# Fitting a minibinder to the catalytic subunit of molybdopterin synthase

The target was the molybdopterin synthase catalytic subunit from Alphaproteobacteria: MITVTVSAGPIDAEAALARFSRTHEEVGAIVHFLGVMRARSAGRALREIWLEHYPGMCERLLSERAQTIARRFAVTQLAVHHRVGRILPGETIVWVAAAAPHRREAFSAAEAMMDYLKTEAPFWKKEVALDGTSWWVAPRARDEAARRRWEEPARAGTVAAAGDS

The starting binder had 66 residues: MFEEEFKELVKEVKKLKGKEKEYGERFVERVEEHAKDEEDFKFVLRYAKDQLEYVKDLNKEEEEKQ

Structure prediction before any mutation:
């Protein structure tokens, strides 16, 4: 069973997990993951982020990938709840859950789904610093070269990864 | 090379109507914001073009169901 929800409102991960866990018959493992908005990015303190999407397209693409992942790892159940709109530091951005007979498949499916959400999923992210300065983040701004361009003068070893959670 | 692809995207978006045009214009703006970094520009341009195609396909399917 595949469930995909995209919404502007906050995620209640405890309630989501409770619902996800109630309908299992032959499940030996449940994995869930919370992606949380960090208060800093690339050495700057953030006031908020904005996630933009195209309604309908986003849900379709996420559902298609979730179905592919569920088949690949033979999971019984896979759920995704992703936010859009304005998100504040410490708030949950995304909740992913996978249920399978064994733990390896559940972990693999949750990780694969999160890798998709962080790289290919059709979200546009704007970061807003405390001083009101803002910028749209390139969808694949996580490689070492991109990070070095941000940090070139002196920020070795302490750079927060771009595209975190 | 990528500047030509971008100009073609802009022309295509100008021909659109309604919500397709609205989102297409947002995609163009996002690509422009990365114009100074060639790797980012190339990736964001491809990303925007792919999304625009999905938007068109989704709207065609909705029209055919009515």
């Amino acid at each position: 069973m595949i469930t995909v929800t995209v919404s502007a409102g906050p995620i209640d991960a405890e309630a989501a997990l409770a619902r996800f866990s109630r309908t299992h018959e032959e499940v030996g493992a449940i994995v869930h993951f919370l992606g949380v908005m960090r208060a800093r990015s690339a050495g700057r303190a953030l006031r908020e982020i904005w996630l933009e999407h195209y309604p309908g397209m986003c849900e379709r693409l996420l559902s298609e990938r979730a179905q592919t992942i569920a088949r690949r790892f033979a999971v019984t159940q896979l759920a995704v709840h992703h936010r859009v709109g304005r998100i504040l530091p410490g708030e949950t951005i995304v909740w992913v859950a996978a249920a399978a007979p064994h733990r390896r498949e559940a972990f693999s499916a949750a990780e694969a789904m999160m890798d998709y959400l962080k790289t290919e999923a059709p979200f546009w992210k704007k970061e807003v610093a405390l001083d009101g300065t803002s910028w749209w983040v390139a969808p694949r701004a996580r490689d070492e070269a991109a990070r070095r361009r941000w940090e070139e003068p002196a920020r070795a070893g302490t750079v927060a990864a771009a595209g975190d959670s | 090379m990528f500047e030509e692809e971008f100009k073609e995207l802009v022309k295509e978006v100008k021909k659109l109507k309604g919500k397709e045009k609205e989102y297409g214009e947002r995609f163009v703006e996002r690509v422009e914001e990365h114009a100074k970094d060639e790797e980012d520009f190339k990736f964001v341009l491809r990303y925007a073009k792919d999304q625009l195609e999905y938007v068109k396909d989704l709207n065609k399917e909705e029209e055919e169901k009515q």

The binder met the target with its second and third helices. Helix 2 lay against target E52, Y54, P55, W124 and W136. Helix 3 ran from the target loop around A138 and P139, across W124, to a target helix bearing M57, R60 and L61. Every structure and binding outcome here came from prediction, with nothing measured.

## Around the target's two tryptophans

The first design was H34N+Q51K. Binder H34 packed on target W136 and hydrogen-bonded to its backbone, while Q51 touched target M57 and P122 and hydrogen-bonded to W124. Owing to this pair, the predicted complex weakened sharply, and the starting design remained the current lead. No reliable pose emerged. Lysine may have fitted poorly where a neutral amide had bonded, though losing the histidine ring could also have mattered.

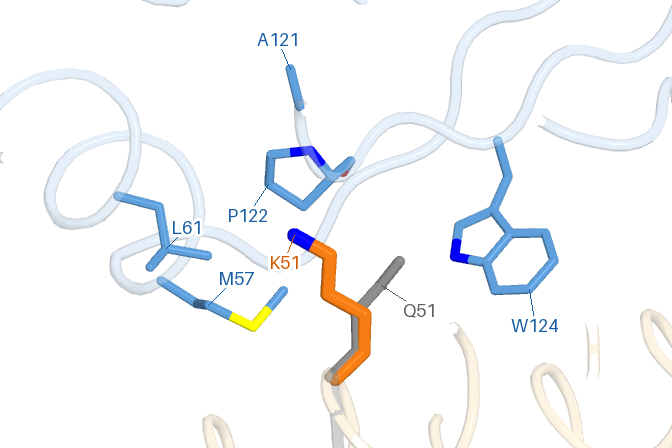
Q51K laid onto the earlier pose, with the old side chain gray, the new one orange, and target residues including M57, P122 and W124 blue. These views use one predicted model apiece and draw its polar contacts as dashes; the text goes by what most predictions agree on, which may be fewer bonds.

R30Y replaced an arginine that formed a salt bridge with target E52 and lay against W124 and W136. It was expected to weaken binding greatly, and the binder could not be placed with confidence. Arginine can pair with an acid while resting on aromatic rings, and tyrosine probably could not do both jobs.

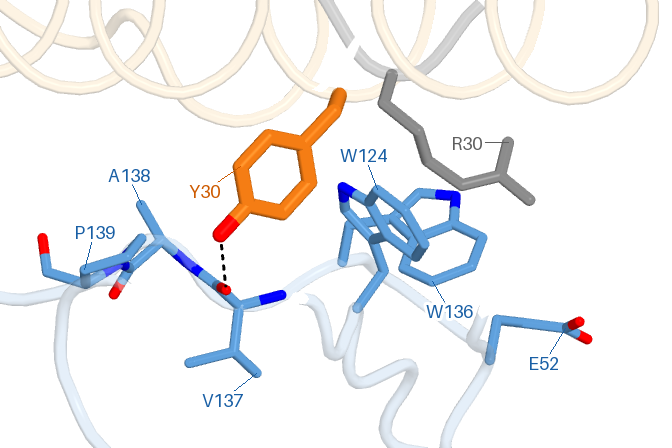
R30Y near target E52, W124 and W136.

In F27L+A48I+V55A, the original F27 and A48 both touched target W124, and V55 touched target Y54 and M57. When these mutations were introduced, the modelled complex was far weaker and its arrangement uncertain. Packing may have suffered from a lost ring, added bulk or a shortened side chain.

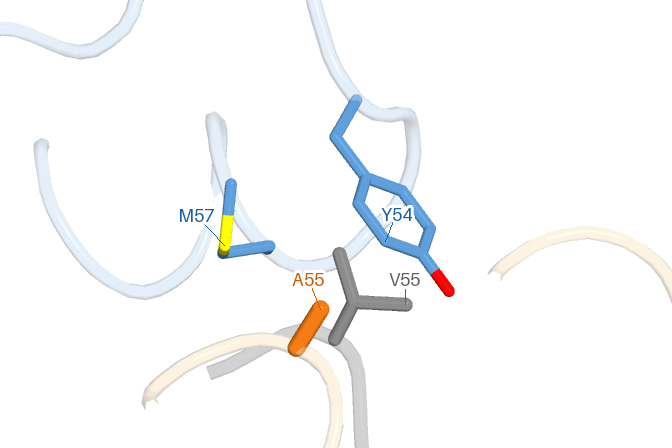
V55A beside target Y54 and M57.

E33Y changed a glutamate that only grazed target W136. Under this mutation, predicted affinity went up, and the design became the current lead. The tyrosine packed on both W135 and W136 of the target, suggesting that a broad ring suited this aromatic surface better than a carboxylate.

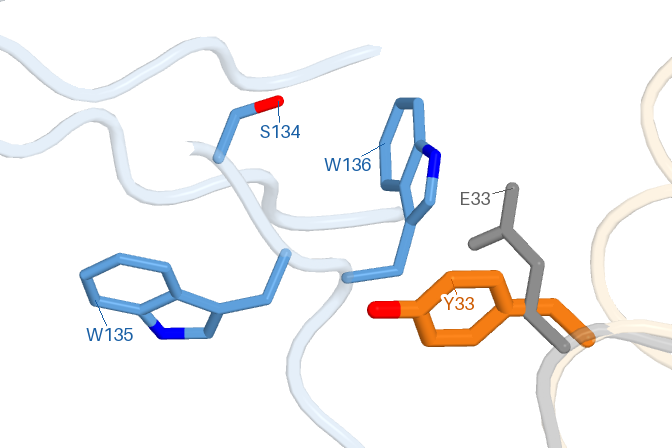
E33Y beside target S134, W135 and W136.

R30K+Q51D altered the arginine bridging to target E52 and the glutamine bonded to target W124. Due to these mutations, the computed interaction was severely undermined, leaving no trustworthy pose. Lysine kept the charge but lacked arginine's flat end, while aspartate was shorter than glutamine and charged. Either could have been responsible.

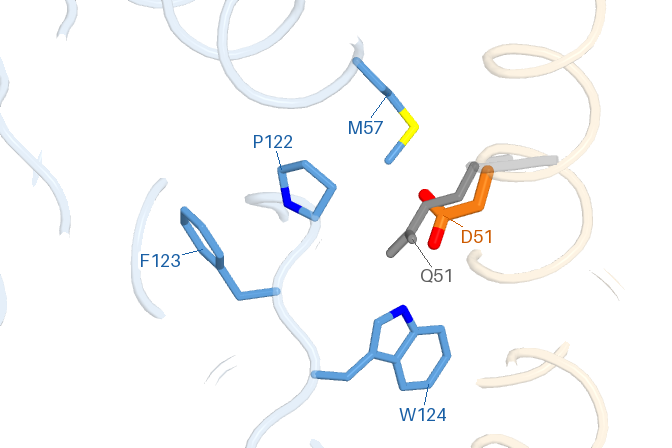
Q51D laid onto the earlier pose, near target M57, P122 and W124.

## The P139 loop and its neighbours

In the current lead, F43 rested on target P139 and E61 paired with target R60. When we introduced F43H+E61D, what we saw was roughly steady predicted binding, so neither mutation was kept. H43 only brushed target P139 and A141, and D61 preserved the salt bridge. The phenyl ring apparently contributed little, and either acid could reach the arginine.

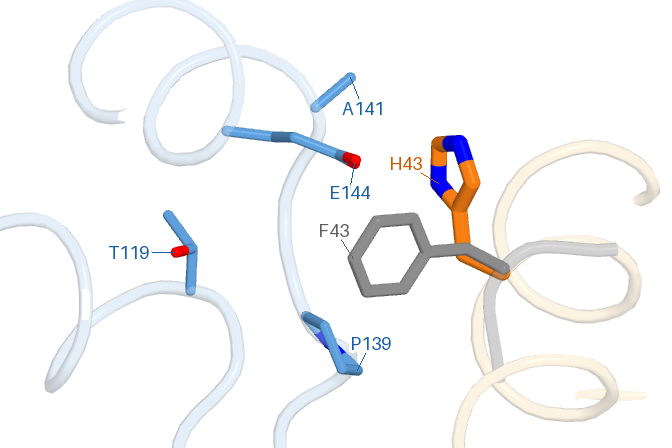
F43H near target P139 and A141.

F43N+V44A+R46D changed that same phenylalanine, a valine touching target W124, and an arginine with no lasting target contact. Owing to these mutations, the modelled complex strengthened, and all three were carried forward. N43 hydrogen-bonded to the backbone of target P139 and touched R140 and A141, while A44 settled on P139. Binder D46 and D50 both formed salt bridges with target R142. Smaller side chains and complementary charge may have helped together to accommodate the loop.

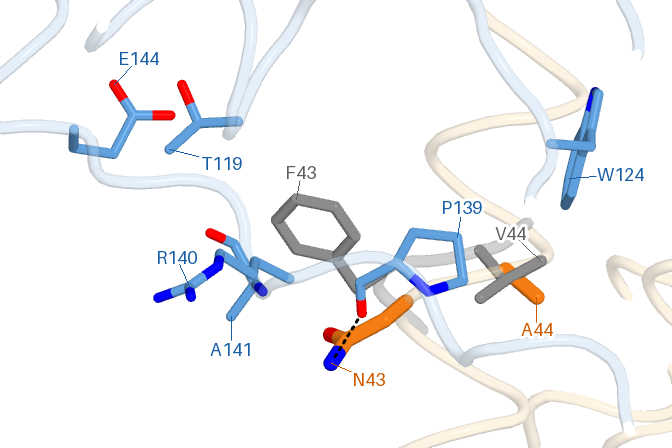
F43N+V44A beside target W124, P139, R140 and A141.

Y23T+F27A+H34Q replaced rings that covered target Y54 and P55, W124, and W136 and A138, respectively. The combination was expected to weaken binding drastically. No convincing complex formed in the prediction, plausibly because helix 2 had lost so much packing surface at once.

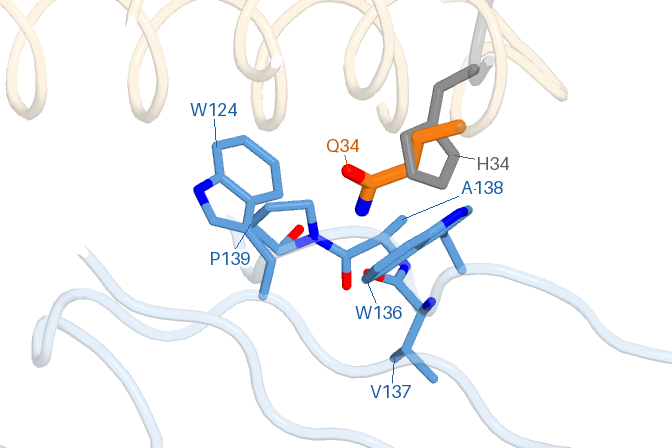
H34Q laid onto the earlier pose, near target W136 and A138.

E20M+A44M changed a glutamate that scarcely reached target Y54 and the alanine on target P139. When the pair was introduced, the predicted complex was much weaker, with no dependable placement. Crowding at position 44 seemed the likelier cause, although this design did not isolate it.

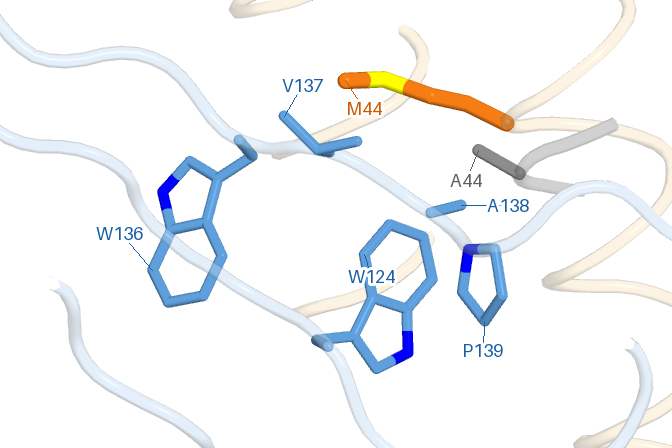
A44M near target W124, A138 and P139.

Before Y33H+E39V+N43Q, Y33 covered target W135 and W136, E39 had no regular partner, and N43 bonded to the backbone of target P139. Under these mutations, computed affinity went down steeply. H33 retained both tryptophan contacts and added a backbone hydrogen bond to W136, and V39 stayed clear. Q43, however, touched only target R140, and the salt bridges from binder R26 and D46 disappeared. The longer amide may have unsettled the fit against the loop.

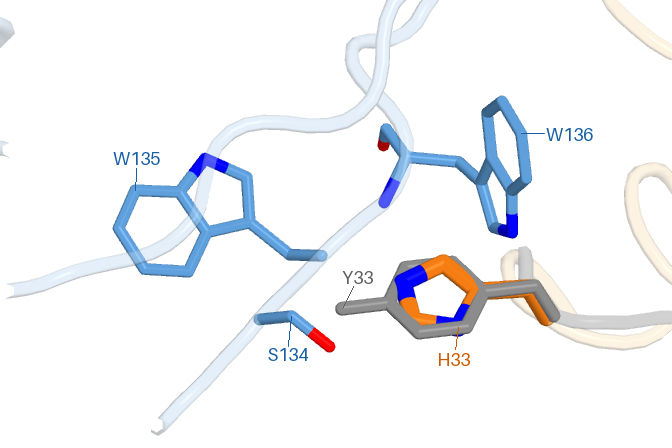
Y33H beside target W135 and W136, with the old binder laid onto the new pose.

## The hydrophobic centre and its rim

F27Y+D50F changed the ring on target W124 and an aspartate paired with target R142. Due to these mutations, the predicted interaction was reinforced, giving a new current lead. Y27 still packed on W124, while F50 lay on target L61 and R142, and binder N59 gained a hydrogen bond to target Y54. Both salt bridges to R142 were gone, so the added nonpolar packing may have outweighed them.

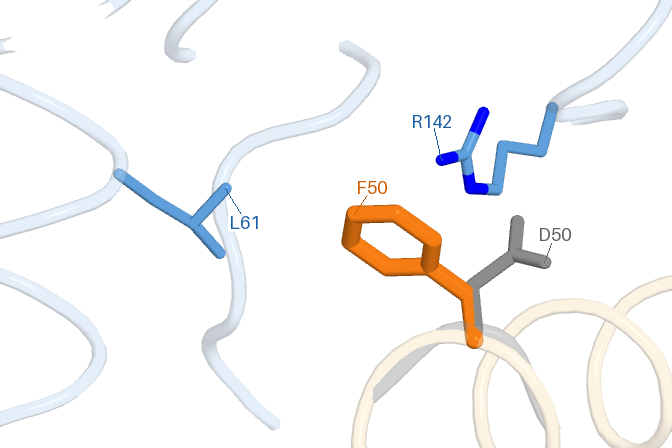
D50F near target L61 and R142.

Y33K+D40L replaced the tyrosine on target W135 and W136 and an aspartate touching target A138. When we introduced them, what we saw was far looser predicted binding and an unresolved pose. Losing the ring at position 33 could have contributed, but the earlier glutamate there had allowed docking, so the new positive charge or L40 probably mattered too.

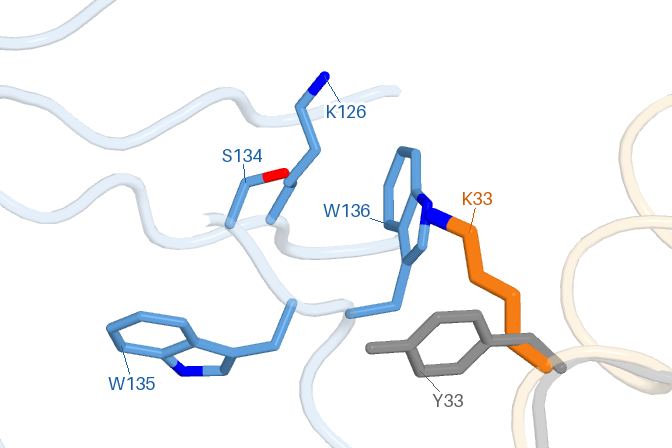
Y33K laid onto the earlier pose, near target K126, W135 and W136.

A44I+A48M enlarged two alanines, which sat on target P139 and W124, respectively. Owing to this pair, the computed complex weakened greatly and had no well-defined geometry. This face of helix 3 probably lay too close to the target to accept the extra bulk.

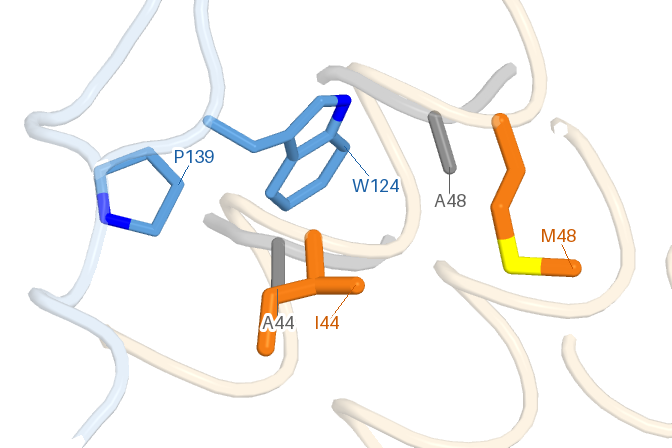
A44I+A48M laid onto the earlier pose, beside target W124 and P139.

## Outer contacts along the helices

R26 and E61 formed salt bridges with target E52 and R60, respectively. R26A+E61P was expected to weaken binding, and it was set aside. The binder still docked, but neither new residue held a target contact, and binder Y54 lost its packing on target E64. The missing charge pairs were a likely cause, and proline may also have disturbed the helix.

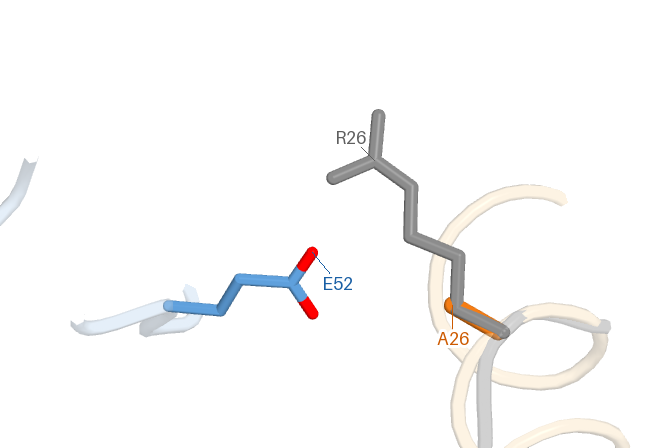
R26A near target E52.

K49L changed a lysine that made no consistent contact with the target. When it was introduced, the modelled complex was far weaker, and the binder's position became uncertain. The contacts did not explain this result.

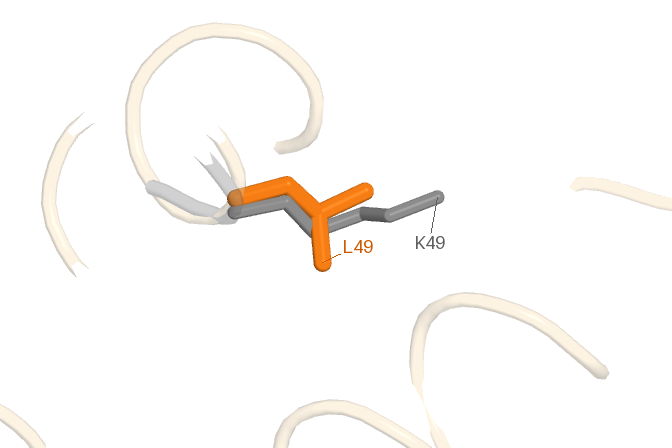
K49L laid onto the earlier pose, with no target residue close enough to draw.

R26N+Y54L replaced the arginine paired with target E52 and binder Y54, which spanned target M57, R60, L61 and E64 and hydrogen-bonded to E64. Under these mutations, predicted affinity fell a long way. N26 traded its salt bridge for a hydrogen bond to target Y54, L54 touched only target L61, and binder A44 left P139. Leucine probably could not replace the tyrosine's broad surface and hydroxyl, though the lost charge pair may have shared the cost.

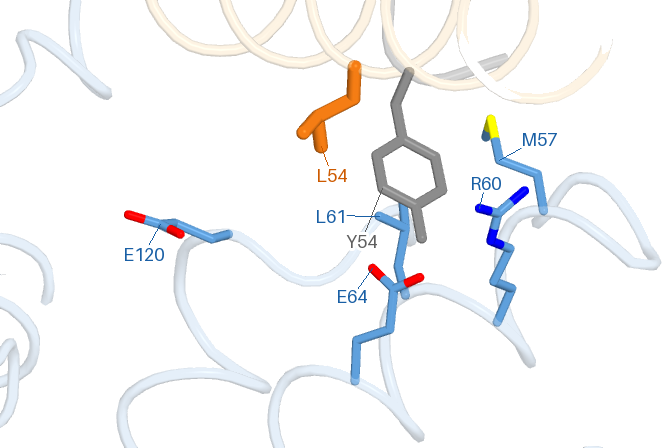
Y54L beside target M57, R60, L61 and E64.

## Helix 3 against W124

M1S+Y47L changed a methionine with no stable target contact and a tyrosine that touched target E120, W124 and P139 and bonded to the backbone of A121 and F123. Due to this pair, the computed interaction was reinforced, and the design became the current lead. S1 stayed clear, while L47 retained the W124 and P139 contacts. Binder Q51 gained a backbone hydrogen bond to target A121, binder Y54 gained one to target L61, and A44 reached W124. The smaller leucine may have let helix 3 seat more closely.

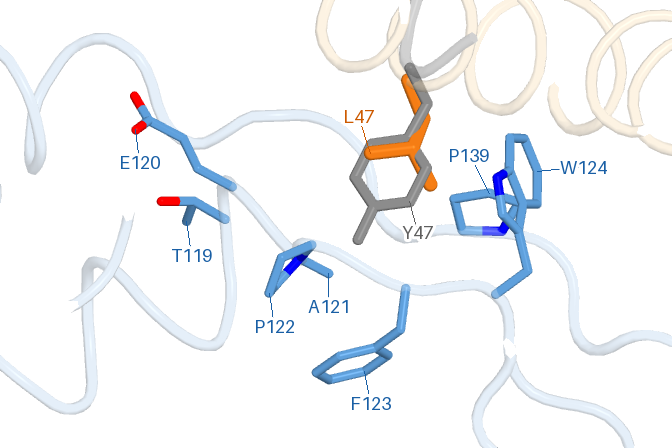
Y47L near target A121, F123, W124 and P139.

A44K replaced the alanine now nestled against target W124 and P139. When we introduced it, what we saw was much looser predicted binding, without a credible pose. A long, charged side chain probably had no room in this nonpolar spot, consistent with the designs carrying methionine or isoleucine there.

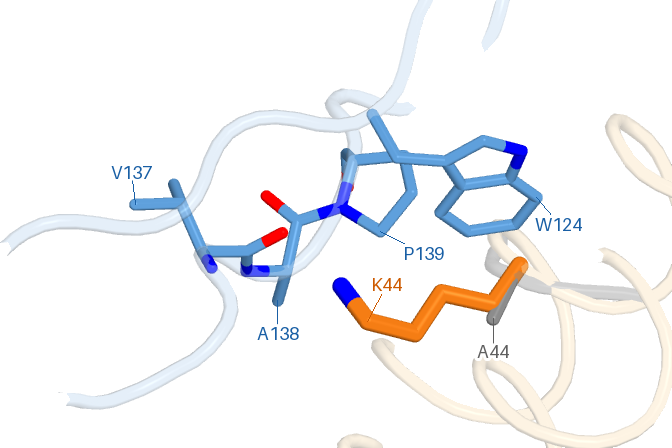
A44K laid onto the earlier pose, near target W124, A138 and P139.

## What the target wanted

The best design carried M1S+F27Y+E33Y+F43N+V44A+R46D+Y47L+D50F. It had a confidently modelled interface and was predicted to bind far better than the starting design.

Its sequence was: SFEEEFKELVKEVKKLKGKEKEYGERYVERVEYHAKDEEDFKNALDLAKFQLEYVKDLNKEEEEKQ

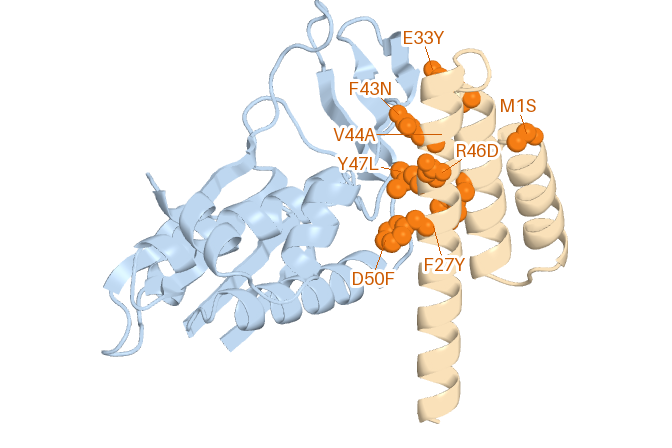
The whole final complex, with the target pale blue, the binder pale orange and side chains that differ from the start shown as orange spheres.

The predictions favored a close-fitting shell around target W124: an aromatic ring at binder position 27, arginine at 30, alanines at 44 and 48, leucine at 47 and a hydrogen-bonding glutamine at 51. Farther out, they favored rings at binder 23 for target Y54 and P55, at 33 and 34 for target W136, and at 50 and 54 for the target helix carrying L61. Binder N43 suited the backbone of target P139, binder R26 and R30 complemented target E52, and an acid at binder 61 met target R60.

The computed results argued against bulk at binder 44 or 48, charge at 51, replacing R30 or K49, and stripping away the rings of helix 2 or the outer salt bridges to target E52 and R60. Only E33Y, R30Y, K49L and A44K were tested alone, so the other preferences remained inferences from contacts and combined mutations.